# A helical minibinder against a bacterial antibiotic biosynthesis monooxygenase

The binder covered a largely helical surface of a bacterial antibiotic biosynthesis monooxygenase. Aromatic and basic side chains lay at one end of the site, while an alanine-rich stretch led into a loop of glutamines and prolines at the other.

Target sequence: MMLVTGSVVAQVGRVDEAFVLSQAHVARSRAEPGCLAHAVYRDPENDLRLVFLEQWADRASLWEHFKVPASREFANALAALAQQPPSMELFDATPVPVPGKSARPQDGGASHV

Starting binder, 70 residues: SLEESLKELLKDYTPEQQELYLEYVSEFIKDFIAAAKARGEEMDPAILQELVDVLEFMKSMFAGYLANQQ

Predicted complex (target, then binder):
Amino acid sequence: MMLVTGSVVAQVGRVDEAFVLSQAHVARSRAEPGCLAHAVYRDPENDLRLVFLEQWADRASLWEHFKVPASREFANALAALAQQPPSMELFDATPVPVPGKSARPQDGGASHV
Amino acid sequence: SLEESLKELLKDYTPEQQELYLEYVSEFIKDFIAAAKARGEEMDPAILQELVDVLEFMKSMFAGYLANQQ
């Protein structure tokens, strides 16, 4: 699984425009093969900052996303509204179990009734 | 090669814009190659093409930023 984090600080007065562009991009990206999650959020600690969080099934799916013309157009348009080039970080990630009734941290069998 | 691909990618940039773009992508390129080496894939032509594809995406983003610096 690929995890992507992104961040942009919009120019003063441009964050609402950046957010609308980002929501459209998120909606298009969610329909792409291998997109498991894609979201954009406002930063409550910096009202000019938007944060992106994405999960892709595999590296190939994420790389096809980078080649989609609409994705490249979005990156161009978002950066035109930014104070600095947007940041992006890529991680090769393996989900780990979280504590819960149906998840067990030991190698024993799970039981449910 | 990566160097030939970068020359072609940046042929429409001024020397100043080329320098700014390369500063922008340098850590990503370093980290990408290090990750490919850790997987034993640094000699794979397909991995080099993947790097070029992402650098094209980053160029689209950088072009938007440059247009805004006016």

The binder made contact mainly through helix 3, with support from helix 2. All structures were modelled, so every effect on binding is a prediction rather than a measurement. Each variant was compared with the template, meaning the best design up to that point.

## 1. F62M

Binder Phe62, in helix 3, had no consistent contact with the target. With methionine in its place, predicted binding was essentially unchanged, and the template was kept. Met62 only grazed target Pro85, suggesting that the ring was not essential here.

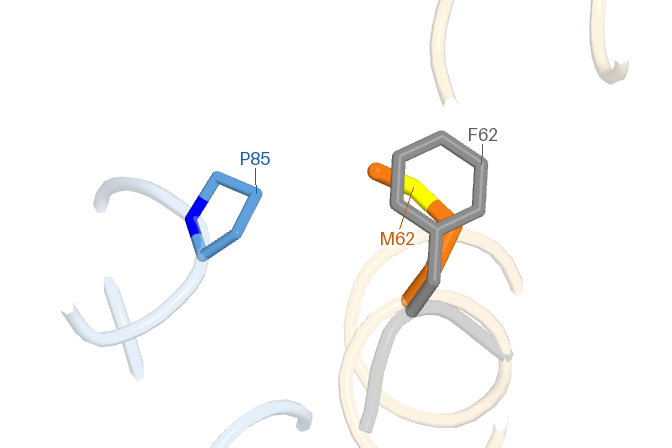
F62M beside target Pro85, with the old side chain in gray, the new one in orange and the target in blue. Each close-up shows one of several predicted models, with close polar atoms joined by dashes; the text follows the consensus of the predictions, so the two can differ.

## 2. F57I

Isoleucine replaced binder Phe57, which lay in helix 3 against target Phe66, Ser71, Arg72, Ala75 and Met88. The calculation strongly disfavored this mutation, and it was dropped. Ile57 reached only Phe66 and Ala75, and binder Asp53 lost its backbone hydrogen bond to target Arg72. The shorter, branched side chain probably could not fill the ring's space.

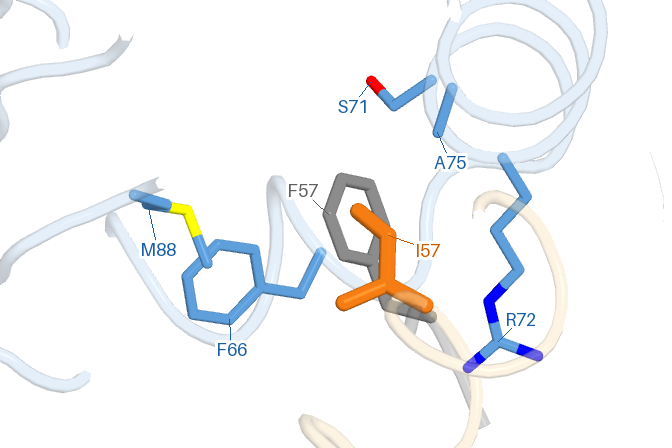
F57I among target Phe66, Ser71, Arg72, Ala75 and Met88.

## 3. V25T

In helix 2, binder Val25 lacked any lasting target contact. Changing it to the similarly shaped threonine left predicted binding about the same, and the template stood. Thr25 did not engage the target either.

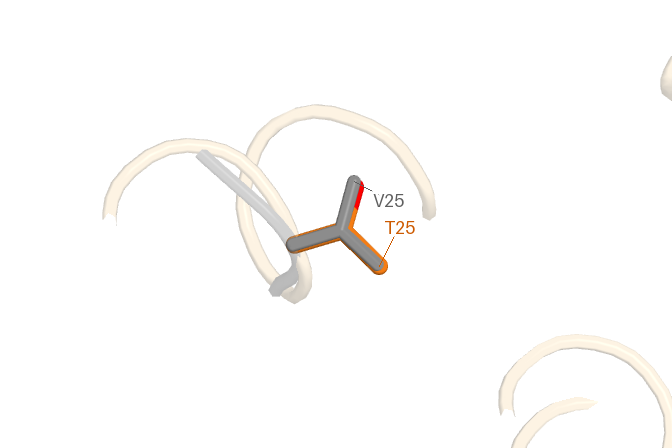
V25T, with no target residue near enough to be drawn.

## 4. R39K

Binder Arg39, in helix 2, sat near the like-charged target Arg59. Lysine was computed to be neutral in effect and was not retained. It formed a salt bridge with target Asp92 but remained close to Arg59, so any repulsion presumably persisted.

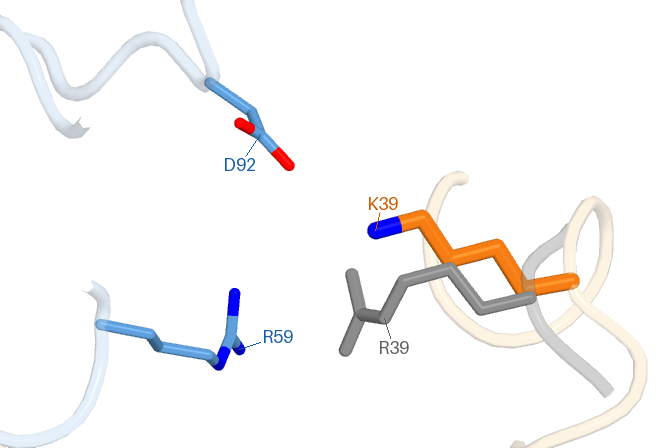
R39K with target Arg59 and Asp92.

## 5. G64K

Lysine was introduced at binder Gly64, where helix 3 brushed target Asn76, Ala79 and Ala80. The variant was expected to be a much weaker binder and was discarded. It could not be placed reliably on the target. A long side chain may simply not fit where the helices approach so closely.

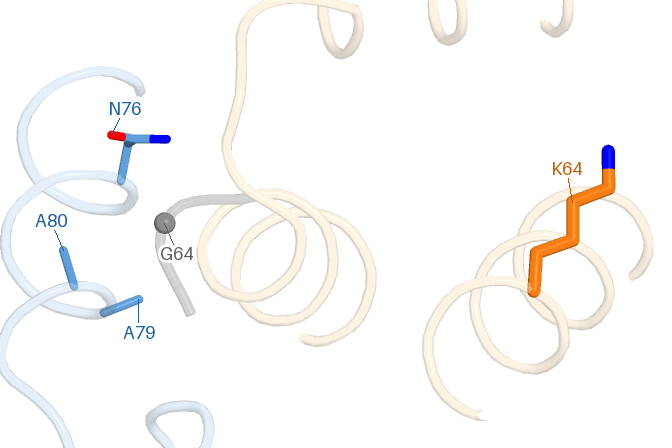
G64K laid onto the template's pose, with target Asn76, Ala79 and Ala80.

## 6. E50K

This mutation reversed the charge of binder Glu50 in helix 3, which formed a salt bridge with target Arg59 and rested against both Arg59 and Trp63. Predicted binding was sharply reduced, so glutamate stayed. Lys50 preserved the packing and a backbone hydrogen bond with Trp63, and binder Phe28 gained contact with target Leu90. The interactions with Arg59 vanished, however, which likely explained the penalty.

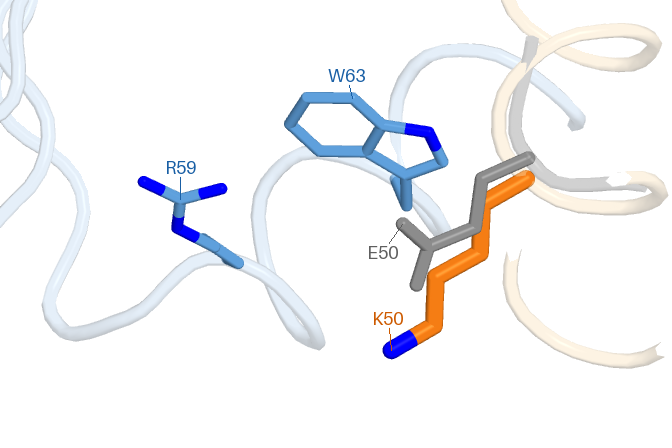
E50K with target Arg59 and Trp63.

## 7. D53Y

Binder Asp53, in helix 3, leaned on target Lys67 and made a backbone hydrogen bond to target Arg72. Tyrosine was neither favored nor disfavored by the calculation and was not adopted. It kept the Lys67 contact without the hydrogen bond, while binder Phe28 and Met58 met target Leu90 and Met88, respectively. Gains and losses may have cancelled.

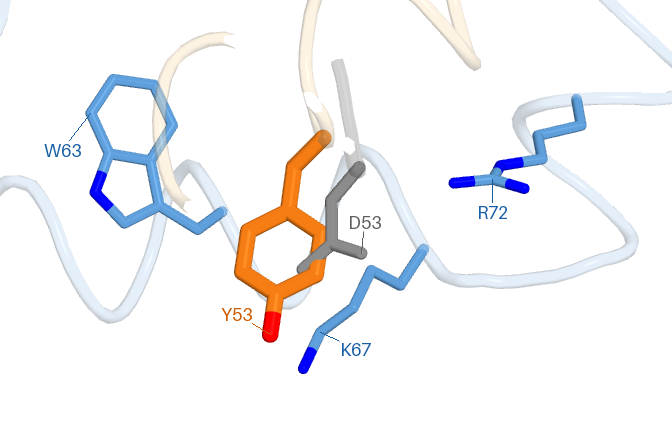
D53Y near target Trp63, Lys67 and Arg72.

## 8. Y65R

Late in helix 3, binder Tyr65 lay across target Gln84 and Pro85. Arginine there was computed to be highly unfavorable and was rejected. No dependable model of the complex emerged, but a flexible, charged chain plausibly made a poor substitute for a flat ring against proline.

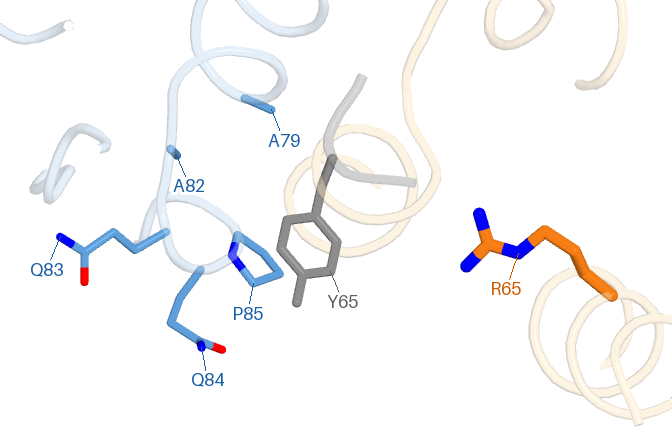
Y65R laid onto the template's pose, with target Ala79, Ala82, Gln83, Gln84 and Pro85.

## 9. A63G

Glycine replaced binder Ala63, a helix 3 residue in marginal contact with target Asn76. Predicted binding held steady, and the template remained. Gly63 made the same faint contact, so the methyl group apparently contributed little.

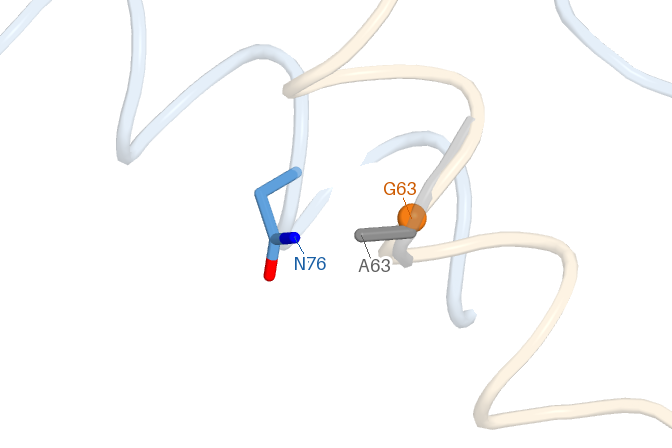
A63G beside target Asn76.

## 10. N68G

At the end of helix 3, binder Asn68 touched target Ala80 and hydrogen-bonded to target Gln11 and the backbone of Ala82. Glycine improved predicted binding, and this variant became the template. Gly68 made a backbone hydrogen bond to Gln11, and binder Tyr65 gained packing against target Ala79. Removing the side chain may have let the helix end settle more comfortably, despite the lost contacts.

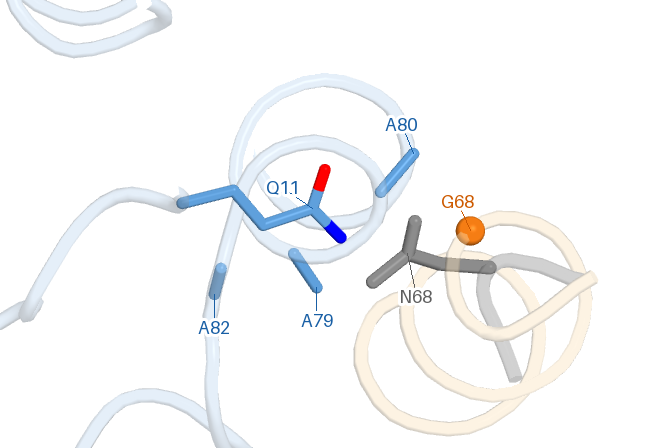
N68G with target Gln11, Ala79, Ala80 and Ala82.

## 11. F57Y

This mutation added a hydroxyl to binder Phe57, still nestled among target Phe66, Ser71, Arg72, Ala75 and Met88. The variant was expected to bind about as well as the template, which was kept. Tyr57 held all those contacts, although binder Phe62 lost the packing it now had against target Pro85. Preserving the ring probably accounted for the tolerance.

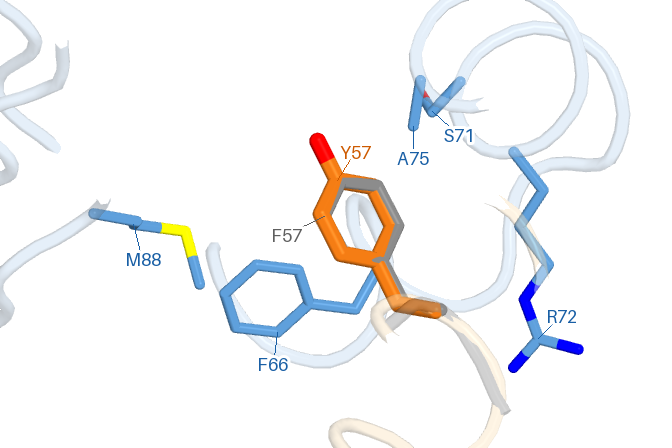
F57Y among target Phe66, Ser71, Arg72, Ala75 and Met88.

## 12. A63D

Binder Ala63, at the fringe of target Asn76, was changed to aspartate. The calculation favored the mutation, and it joined N68G in the template. Asp63 still only skimmed Asn76, so the contacts did not explain the gain. Longer-range attraction to the target's basic residues was one possibility.

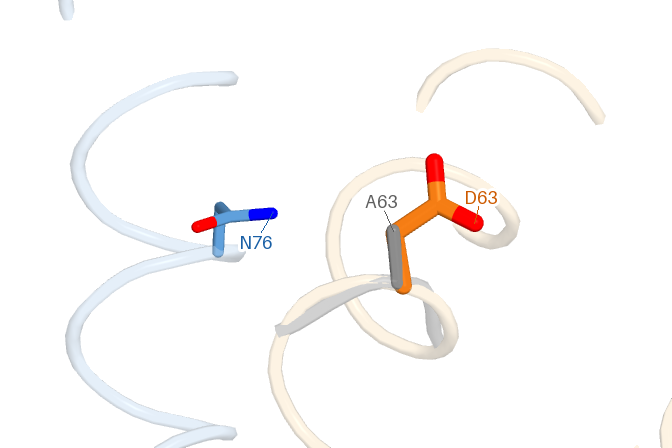
A63D beside target Asn76.

## 13. R39N

Asparagine removed the positive charge that binder Arg39 held near target Arg59. No clear change in predicted binding followed, and arginine stayed. Asn39 had no persistent target contact. Together with the lysine result, this suggested that the like-charge pairing cost little.

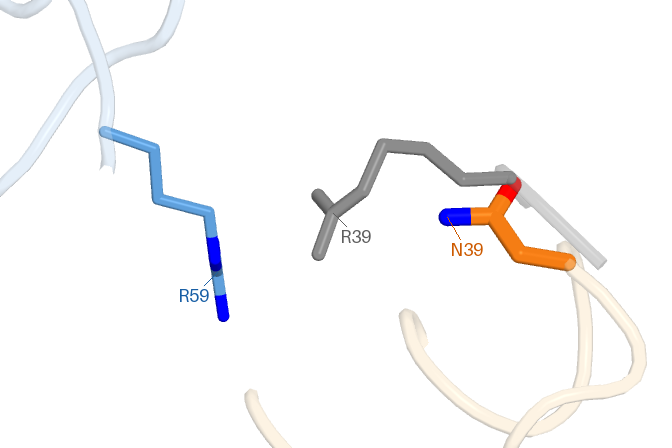
R39N near target Arg59.

## 14. S60I

Binder Ser60, in helix 3, touched target Arg72 and made a backbone hydrogen bond to target Asn76. The isoleucine variant was expected to be a stronger binder and became the template. Ile60 kept those interactions and also packed against Asn76, probably covering more surface with its larger, nonpolar side chain. Nearby, binder Asp53 traded its earlier contacts for packing against target Trp63 and a salt bridge with target Lys67, while binder Phe57 lost touch with target Ser71.

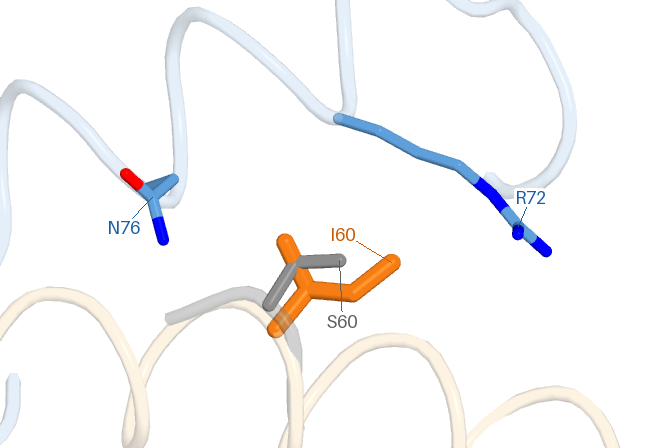
S60I with target Arg72 and Asn76.

## 15. Y65K

Lysine replaced binder Tyr65, which now covered target Ala79, Gln84 and Pro85. Predicted binding was reduced, and tyrosine was retained. Lys65 ran along the target loop from Ala82 to Pro85 but left Ala79. Binder Gly68 and Gln69 lost their hydrogen bonds to the target, and binder Asp53 lost its salt bridge. As with arginine, the missing ring seemed the likely cause.

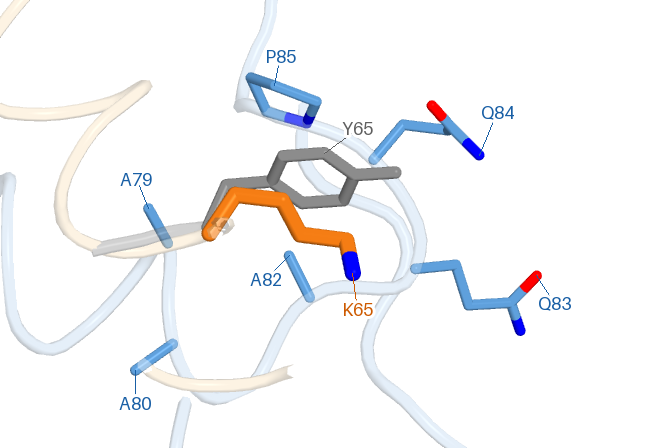
Y65K with target Ala79, Ala80 and Ala82 through Pro85.

## 16. Y65W

The same binder tyrosine, resting on target Ala79, Gln84 and Pro85, was enlarged to tryptophan. The calculation showed no real preference, so the template stood. Trp65 kept that packing and added contact with target Gln83, including a hydrogen bond to its backbone. An aromatic face appeared to matter more than the extra reach.

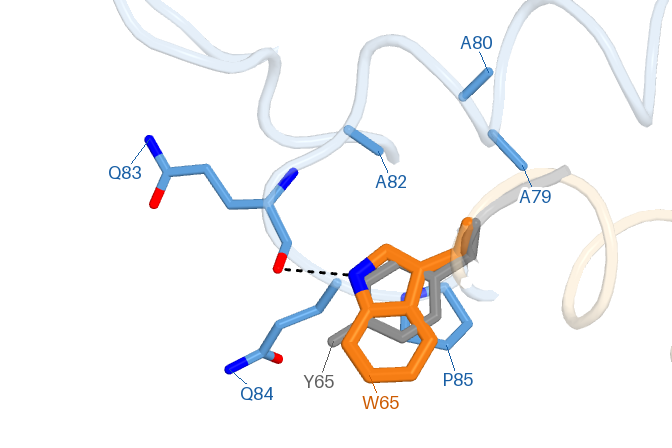
Y65W with target Ala79, Ala80 and Ala82 through Pro85.

## 17. F57Y

Tyrosine again replaced binder Phe57, which in this template contacted target Phe66, Arg72, Ala75 and Met88. Predicted binding was effectively unchanged, and phenylalanine remained. Tyr57 had the same partners, implying that the hydroxyl fitted but offered no advantage.

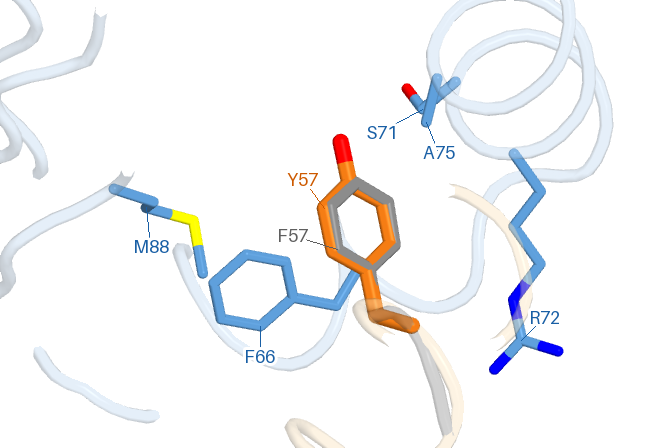
F57Y with target Phe66, Ser71, Arg72, Ala75 and Met88.

## 18. G64N

Binder Gly64, in light contact with target Asn76, Ala79 and Ala80, became asparagine. This was computed to be very unfavorable and was not carried forward. Asn64 packed against those residues and hydrogen-bonded to Asn76, and binder Met61 reached target Ala79. Elsewhere, the binder lost its Asp53 salt bridge, its Ile60 backbone hydrogen bond and the contact of Phe57 with target Met88. The added bulk probably displaced helix 3, consistent with the lysine result.

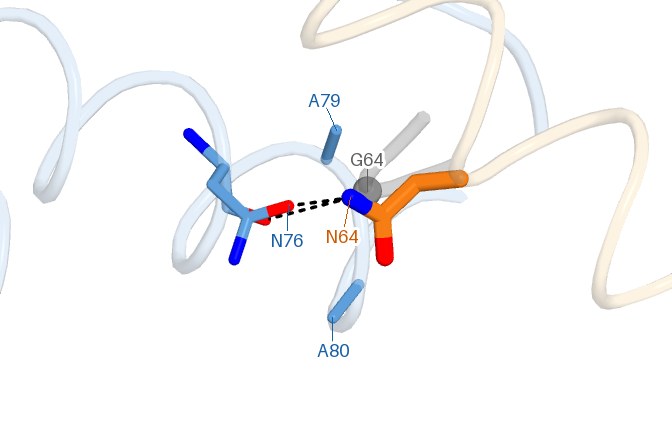
G64N against target Asn76, Ala79 and Ala80.

## The best design and what the target wants

The best design carried S60I, A63D and N68G, and its predicted binding was greatly improved over the start, with a confidently modelled interface.

Final binder: SLEESLKELLKDYTPEQQELYLEYVSEFIKDFIAAAKARGEEMDPAILQELVDVLEFMKIMFDGYLAGQQ

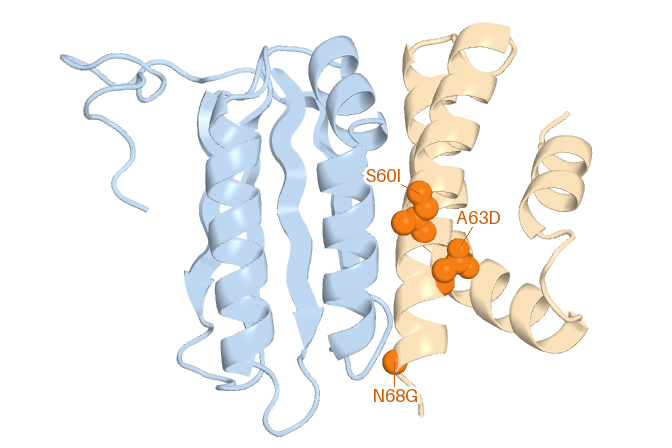
The final complex, with the target in pale blue, the binder in pale orange and the side chains that differ from the start as orange spheres.

The predictions favor a binder helix anchored by aromatic rings: phenylalanine or tyrosine at position 57, against target Phe66, Arg72, Ala75 and Met88, and tyrosine or tryptophan at 65, against target Ala79, Gln84 and Pro85. They also favor glutamate at 50 opposite target Arg59, isoleucine at 60, aspartate at 63, and glycine at 64 and 68. Binder Tyr24, Phe32, Val54, Glu56 and Met61 supported the modelled interface but were never varied, while the mutations tried at 25, 39, 53 and 62 made little difference.

The changes computed to be worth avoiding are a positive charge at binder position 50, loss of the ring at 57 or 65, and added bulk at 64, even when it brings new hydrogen bonds.